Side-chain requirements of a minibinder against a Vibrio ASCH domain-containing protein

A site rich in arginine and lysine poses a chemical problem: its side chains are flexible and well hydrated, and a binder must repay the cost of ordering them and displacing their water. The target here, an ASCH domain-containing protein from Vibrio, presents such a site on strands and loops, and the binder is a helical protein of 83 residues. Every structure and binding outcome described here is computed, and none is measured.

Target sequence: MFESVDFESVTRGSRRASTNEPVTITHSTKKNGTQEHIYRLSRNTLDKLSLVYGDRVDILYNKEQTVCRIQKVEKGGLKLGQQVKDNENSAALVRVVFRPEIHPDLLTMAKSIRNPERDKCKYGFKDERIEYKEGCLTFELELVD

Starting binder sequence: SLLELGLTDREIDALIDVLGDYIWDLQEYRDEYGVPISAKEVVEIAKIEIAAYIKKFLAEKGINVTEEEAIEYAEEVYNELMQ

Modelled complex:
């Protein structure tokens, strides 16, 4: 009788790729010096939010820039792109040219937390601080790289 | 595998990001200029590009691999991206 035993997988000790994360935000510099934010939503996250490729979203932050919301809009916003067109289960991307007067400077924040000698960073969500609602994802930022 | 070569999770994740960028950029180029390549051909071109990148990256770490091995590592990175 083993129904009450709390098992833990020993094979889960391999790597945890960022591609399996429900959501990530990357702040990086392109070769031409332009900085951008790349929002990546896993296919599973799209399903939980009832979103599809081609839907348009707004990106919002609280005043403290510690919480991000990705919210479906009917007009305006940015289009959820299929990262890999050959993959029907592909993650969705939204790419935004970084504008320091509008967007959180995620790279400067990352430098203040960790290594000051970086030209890119990646954020995920903090612990269990992620909320899925129809057309609306809200999560607290956590630096993962 | 790339882990067995001693790459960190961070390094492998960086390679996955590079491949994702190659695929996305080629798809945008195709759409902008009307280049008649399939979605499958995009992936195959990007795999060749990331294989060359992987070979160079490993060489900088003192790890020399053959072209065939680099292509196998590119497939590993692709499989991770597609998860």
């Amino acid at each position: 009788m083993f129904e009450s035993v709390d098992f833990e997988s020993v094979t889960r000790g391999s790597r945890r790729a960022s591609t399996n994360e429900p959501v990530t935000i990357t702040h990086s510099t392109k070769k031409n010096g332009t900085q951008e934010h790349i929002y990546r939503l896993s296919r599973n996250t799209l399903d939980k939010l009832s979103l599809v490729y081609g839907d348009r979203v707004d990106i919002l932050y609280n005043k403290e820039q510690t919480v991000c919301r990705i919210q479906k809009v009917e007009k305006g916003g940015l289009k959820l792109g299929q990262q890999v067109k050959d993959n029907e289960n592909s993650a969705a991307l939204v790419r935004v040219v970084f504008r320091p007067e509008i967007h959180p400077d995620l790279l400067t924040m990352a430098k203040s937390i960790r290594n000051p000698e970086r030209d890119k960073c990646k954020y995920g969500f903090k612990d269990e601080r992620i909320e899925y609602k129809e057309g609306c994802l809200t999560f607290e930022l956590e630096l993962v790289d | 595998s790339l882990l067995e070569l001693g790459l960190t999770d961070r390094e492998i994740d960086a390679l996955i990001d590079v491949l994702g960028d190659y695929i996305w950029d080629l798809q945008e180029y195709r759409d902008e200029y009307g280049v008649p390549i399939s979605a499958k051909e995009v992936v195959e071109i990007a795999k060749i590009e990331i294989a060359a990148y992987i070979k160079k990256f490993l060489a900088e770490k003192g790890i020399n691999v053959t072209e065939e091995e680099a292509i196998e590592y590119a497939e590993e990175v692709y499989n991770e991206l597609m998860q």

Each variant is built from, and compared with, the best design so far, called the template. Target residues are labelled as such; all others belong to the binder.

1. D21E+E80D exchanges acids in helices 1 and 3. D21 forms a salt bridge with target R95, while E80 pairs with target R15 and makes a backbone hydrogen bond with target T19. The variant is predicted to bind better and becomes the template. E21 only grazes target R95, and D80 keeps the hydrogen bond without the salt bridge, so the contacts do not explain the gain.

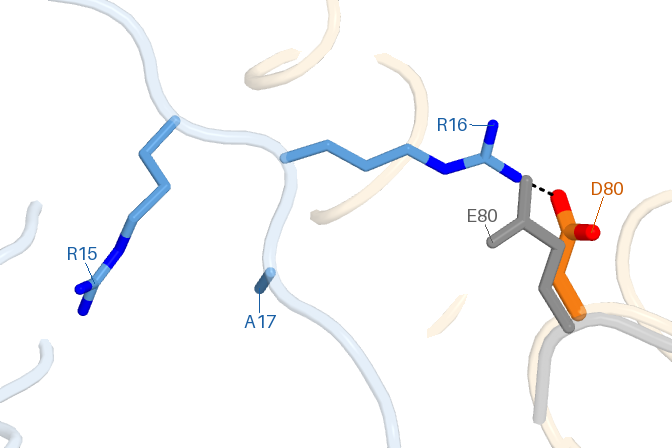
E80D beside target R15, R16 and A17, with the old side chain gray, the new one orange and target residues blue. Throughout, dashed lines are the polar contacts of just the one model drawn; the text goes by what most predictions agree on, which may be fewer bonds.

2. D9A+I16V+L81I alters D9, which rests against target R16, and I16 and L81, which both graze target T19. In the model, the variant looks like a much worse binder than the template. A9 has no stable partner, and I81 meets target V84 while M82 loses it. Removing an acid from beside a basic loop, or disturbing this nonpolar packing, may be responsible.

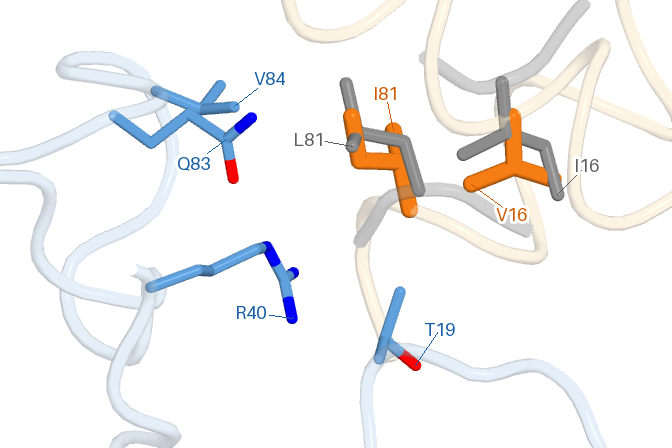
L81I and I16V with target T19, R40, Q83 and V84.

3. D9E+D31E+K40E changes residues that, respectively, lie against target R16, pair with target K85 and brush target D86. The computed effect is a large drop in affinity. E9 moves to target R15, E31 keeps its salt bridge, and neither E40 nor A39 holds on to target D86. Charge reversal near that aspartate may be unfavorable, although it is not tested alone.

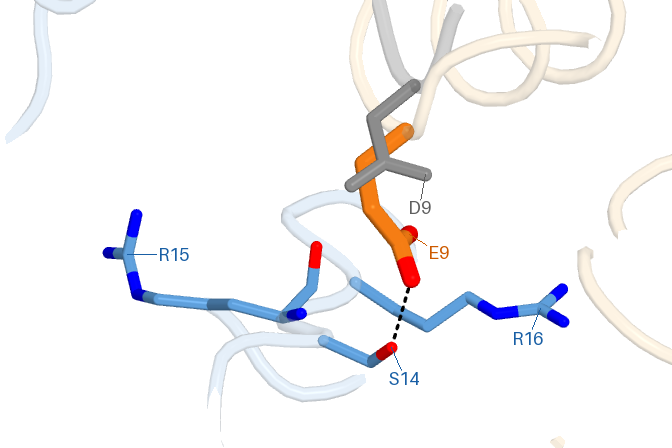
D9E with target S14, R15 and R16.

4. Q27F+L81H replaces Q27, which hydrogen-bonds to the backbone of target Q83 and K85, and L81, which lightly touches target T19, R40, Q83 and V84. The pair is expected to weaken binding greatly. No reliable bound arrangement emerges, plausibly because phenylalanine cannot supply the amide's hydrogen bonds.

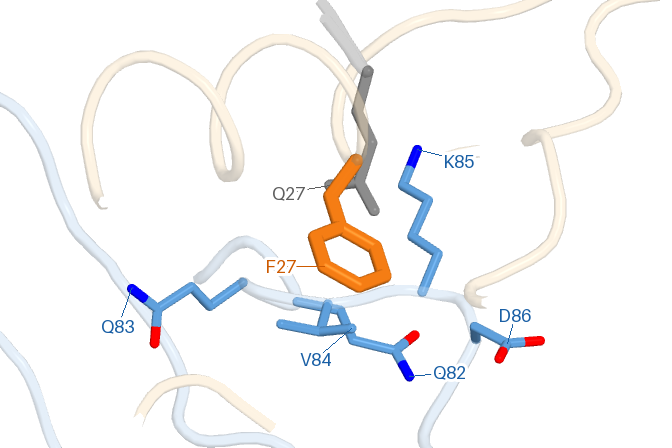
Q27F overlaid on the template's pose, with target Q83, V84 and K85.

5. E21Q+K40Y+Y78N changes residues in light contact: E21 with target R95, K40 with target D86, and Y78 with target V84 and D86. The model indicates a far weaker interface and cannot place the binder with confidence. Lost charge near target R95 may contribute, but such faint contacts explain little.

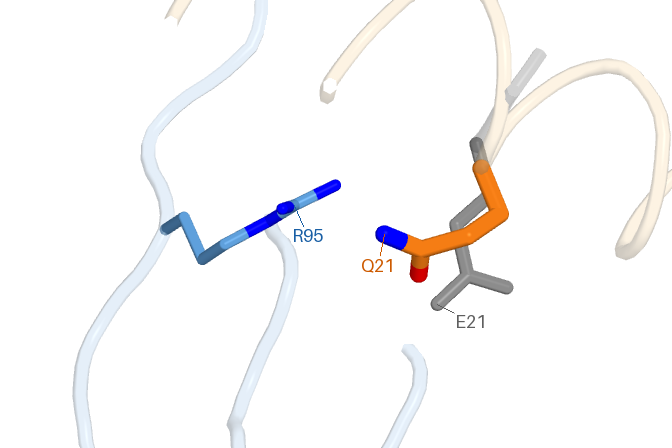
E21Q overlaid on the template's pose, with target R95.

6. D13W+E21D replaces acids that skim target A17 and R95, respectively. The variant is predicted to bind better, and both mutations are carried forward. W13 lies against target S18, and the restored D21 regains its salt bridge with target R95. Either contact could account for the gain.

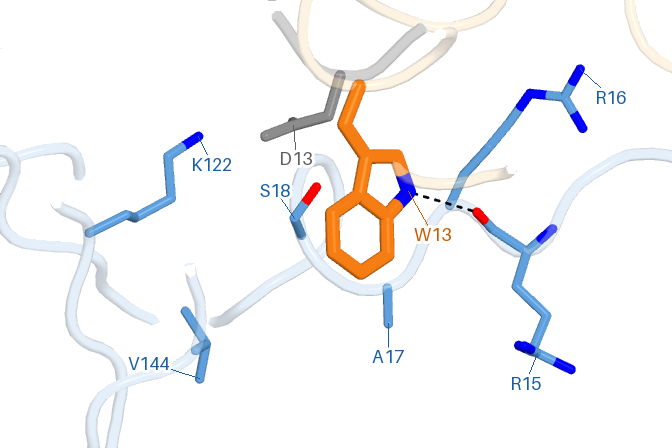
D13W with target R15, A17, S18 and K122.

7. Q27D+D80G removes the amide bonded to the backbone of target Q83 and K85, and an acid now paired with target R16. The variant looks far worse than the template in prediction, with no dependable pose. Aspartate is shorter than glutamine and lacks its hydrogen-bond donor, while glycine may loosen helix 3.

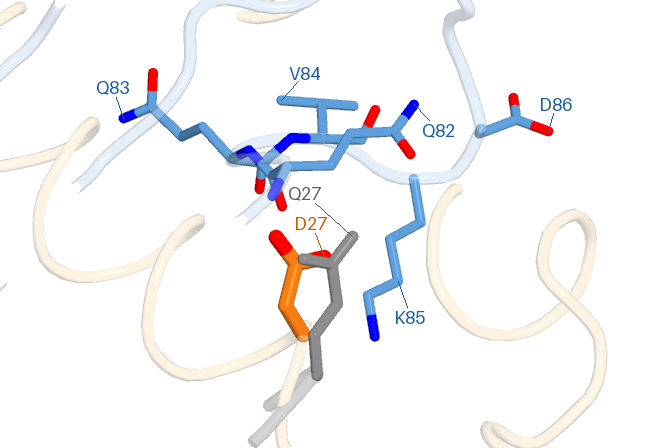
Q27D overlaid on the template's pose, with target Q83, K85 and D86.

8. D21W+Q83E replaces the partner of target R95 and the binder's terminal glutamine, which brushes target R16, T19 and N20. The result is a sharply lower computed affinity. W21 settles against target I38 and L93, and target R95 pairs with D25 and E28 instead. However, W24 loses target R95 and D17 loses target K120, suggesting that the new contacts do not compensate for those displaced.

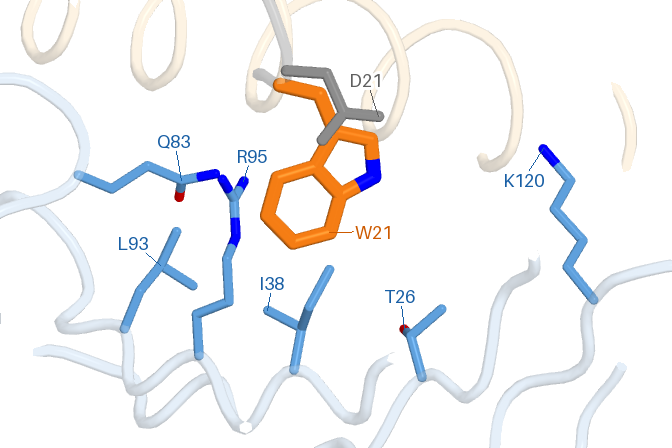
D21W with target I38, L93, R95 and K120.

9. L3Y+W24T alters L3, which touches target G13, and W24, which spreads over target G81, Q82, Q83, L93 and R95. Binding is expected to weaken severely. Y3 meets target S14 and R16, T24 reaches only target Q83, and the binder shifts, breaking the salt bridges of R10 and D21 and that of D17 with target K120. Threonine is probably too small to replace the indole as an anchor.

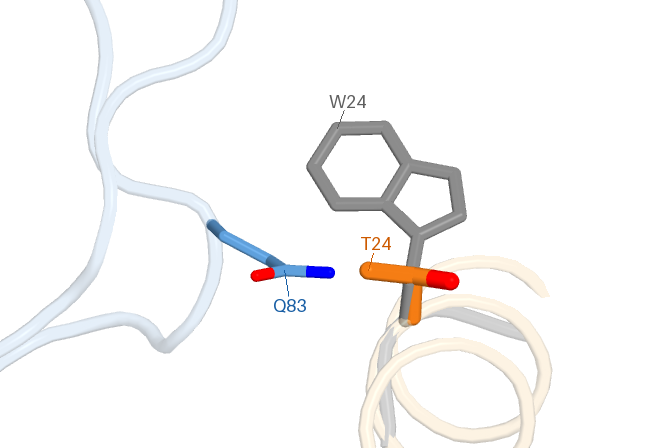
W24T with target Q83, the template overlaid on the variant's pose.

10. D9E+G20E+Q83A changes D9, now against target R15, G20, which just reaches target Q83, and the loosely engaged terminal residue. Modelling gives a much weaker interface and no trustworthy placement. Glutamate may not fit where glycine lets helix 1 approach the target, although D9E also appears in unfavorable variant 3.

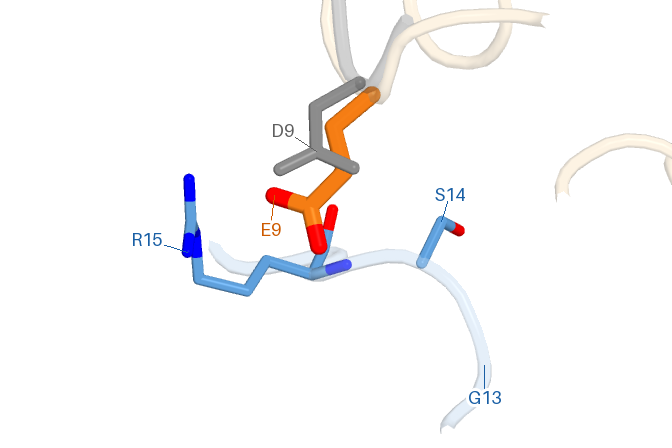
D9E overlaid on the template's pose, with target G13, S14 and R15.

11. I16A+D17P+Q83K alters I16, which rests on target T19, D17, which bridges target K120 and K122, and the terminal glutamine near target N20. The variant is predicted to bind far worse, and its position is unresolved. Proline removes the charge and probably distorts helix 1, while the added lysine may be repelled by this basic site.

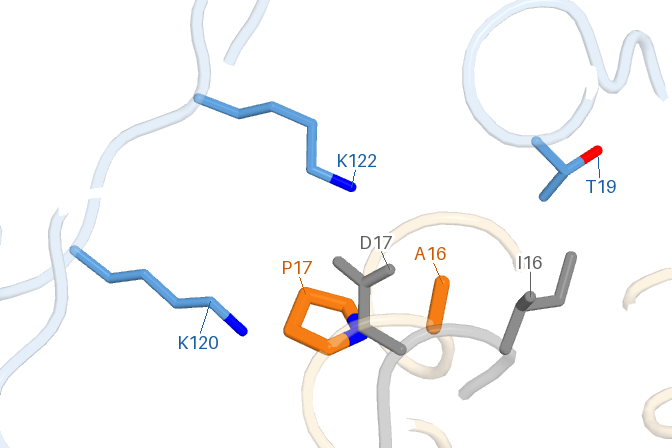
D17P and I16A overlaid on the template's pose, with target T19, K120 and K122.

12. I23V+D80I shortens the side chain against target V84 and removes the acid paired with target R16. The modelled variant looks like a much poorer binder. V23 still touches target V84 and I80 meets target T19 and N20, but the binder moves and loses salt bridges to target R95, K120 and D145. A nonpolar residue at position 80 may favor a placement that suits helix 1 poorly.

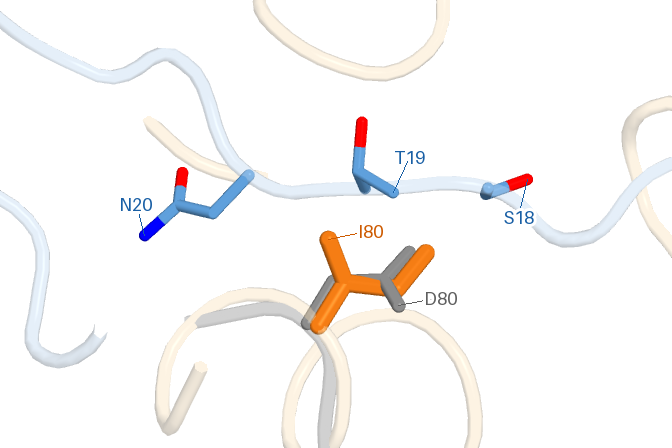
D80I with target S18, T19 and N20, the template overlaid on the variant's pose.

13. W13S+D17Q replaces the ring on target S18 and the acid between target K120 and K122. The predicted consequence is lower affinity. S13 and Q17 only skim target K122 and T26, respectively. A neutral amide cannot form salt bridges with the lysines, which is a likely cause, though not an isolated one.

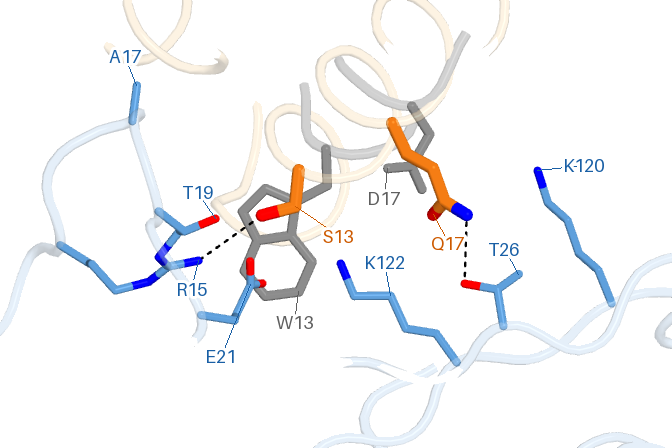
W13S and D17Q with target T26, K120 and K122.

14. W13D+A14D+I16V changes W13 and I16, which lie against target S18 and T19, and A14, which has no stable partner. The combination is expected to improve binding and becomes the template. D13 grazes target A17, V16 stays on target T19, and D14 pairs with target K120 despite the nearby target D145. The new salt bridge may outweigh the loss of the ring. Valine is tolerated here, which points toward the other mutations in variant 2.

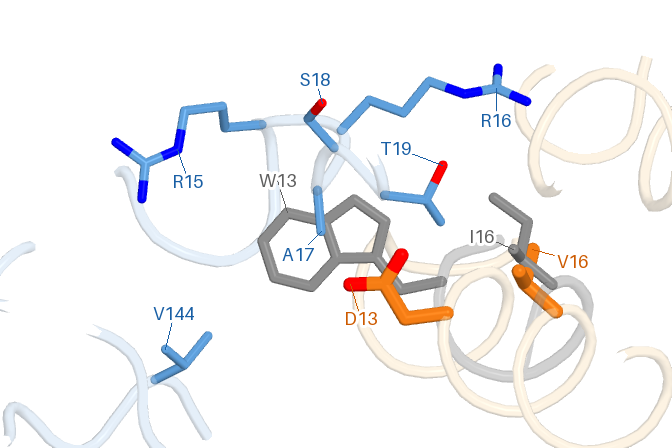
W13D and I16V with target A17, S18 and T19.

15. L3M+R10Y+Q27L alters L3, now without a steady contact, R10, which lies on target D145 near target R118, and the backbone-binding Q27. The model reports a greatly weakened interface with no credible pose. Leucine is close to glutamine in size, so lost hydrogen bonding is a plausible cause, though R10Y may contribute.

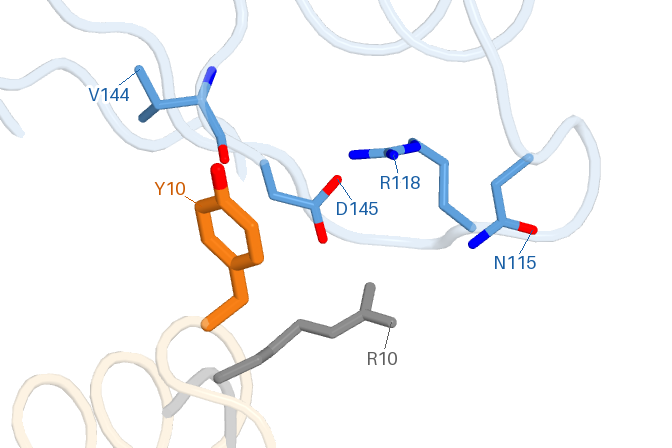
R10Y with target N115, R118, V144 and D145.

16. D13I+Q27W replaces the acid brushing target A17 and the amide that holds the backbone of target Q83 and K85. The variant is predicted to bind far worse, and no bound geometry can be assigned. Every replacement of Q27 shares this result, which implicates that position even though it is never mutated alone.

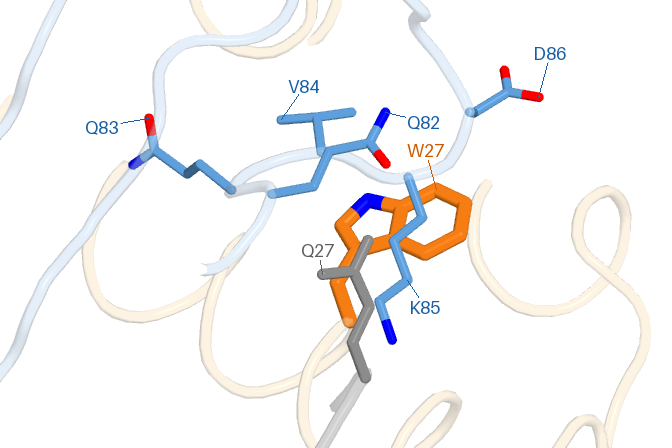
Q27W overlaid on the template's pose, with target Q83, V84 and K85.

The best design overall is variant 14, which is predicted to bind far better than the starting binder. Its net mutations are A14D+I16V+E80D, since positions 13 and 21 return to aspartate.

Final binder sequence: SLLELGLTDREIDDLVDVLGDYIWDLQEYRDEYGVPISAKEVVEIAKIEIAAYIKKFLAEKGINVTEEEAIEYAEEVYNDLMQ

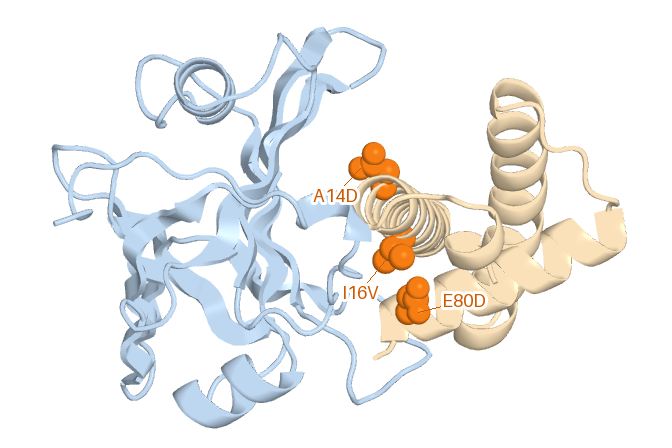
The final complex, with the target pale blue, the binder pale orange and the side chains that differ from the start as orange spheres.

The predictions favor an interface carried by helix 1, with a broad aromatic side chain at position 24 over target G81 to Q83, L93 and R95, and glutamine at 27 bonded to the backbone of target Q83 and K85. They also favor aspartates at 14 and 17 facing target K120 and K122, and an acid at 21 near target R95. Nonpolar support comes from V16 on target T19 and from I23 and M82 on target V84. The best design keeps aspartate at 9 and 80 and glycine at 20, while position 13 accommodates aspartate or tryptophan. Because mutations are tested in groups, individual assignments remain inferences. On that basis, the changes to avoid are replacing Q27, shrinking W24, removing the acids at 9, 17, 21 or 80, crowding position 20 and placing proline in helix 1.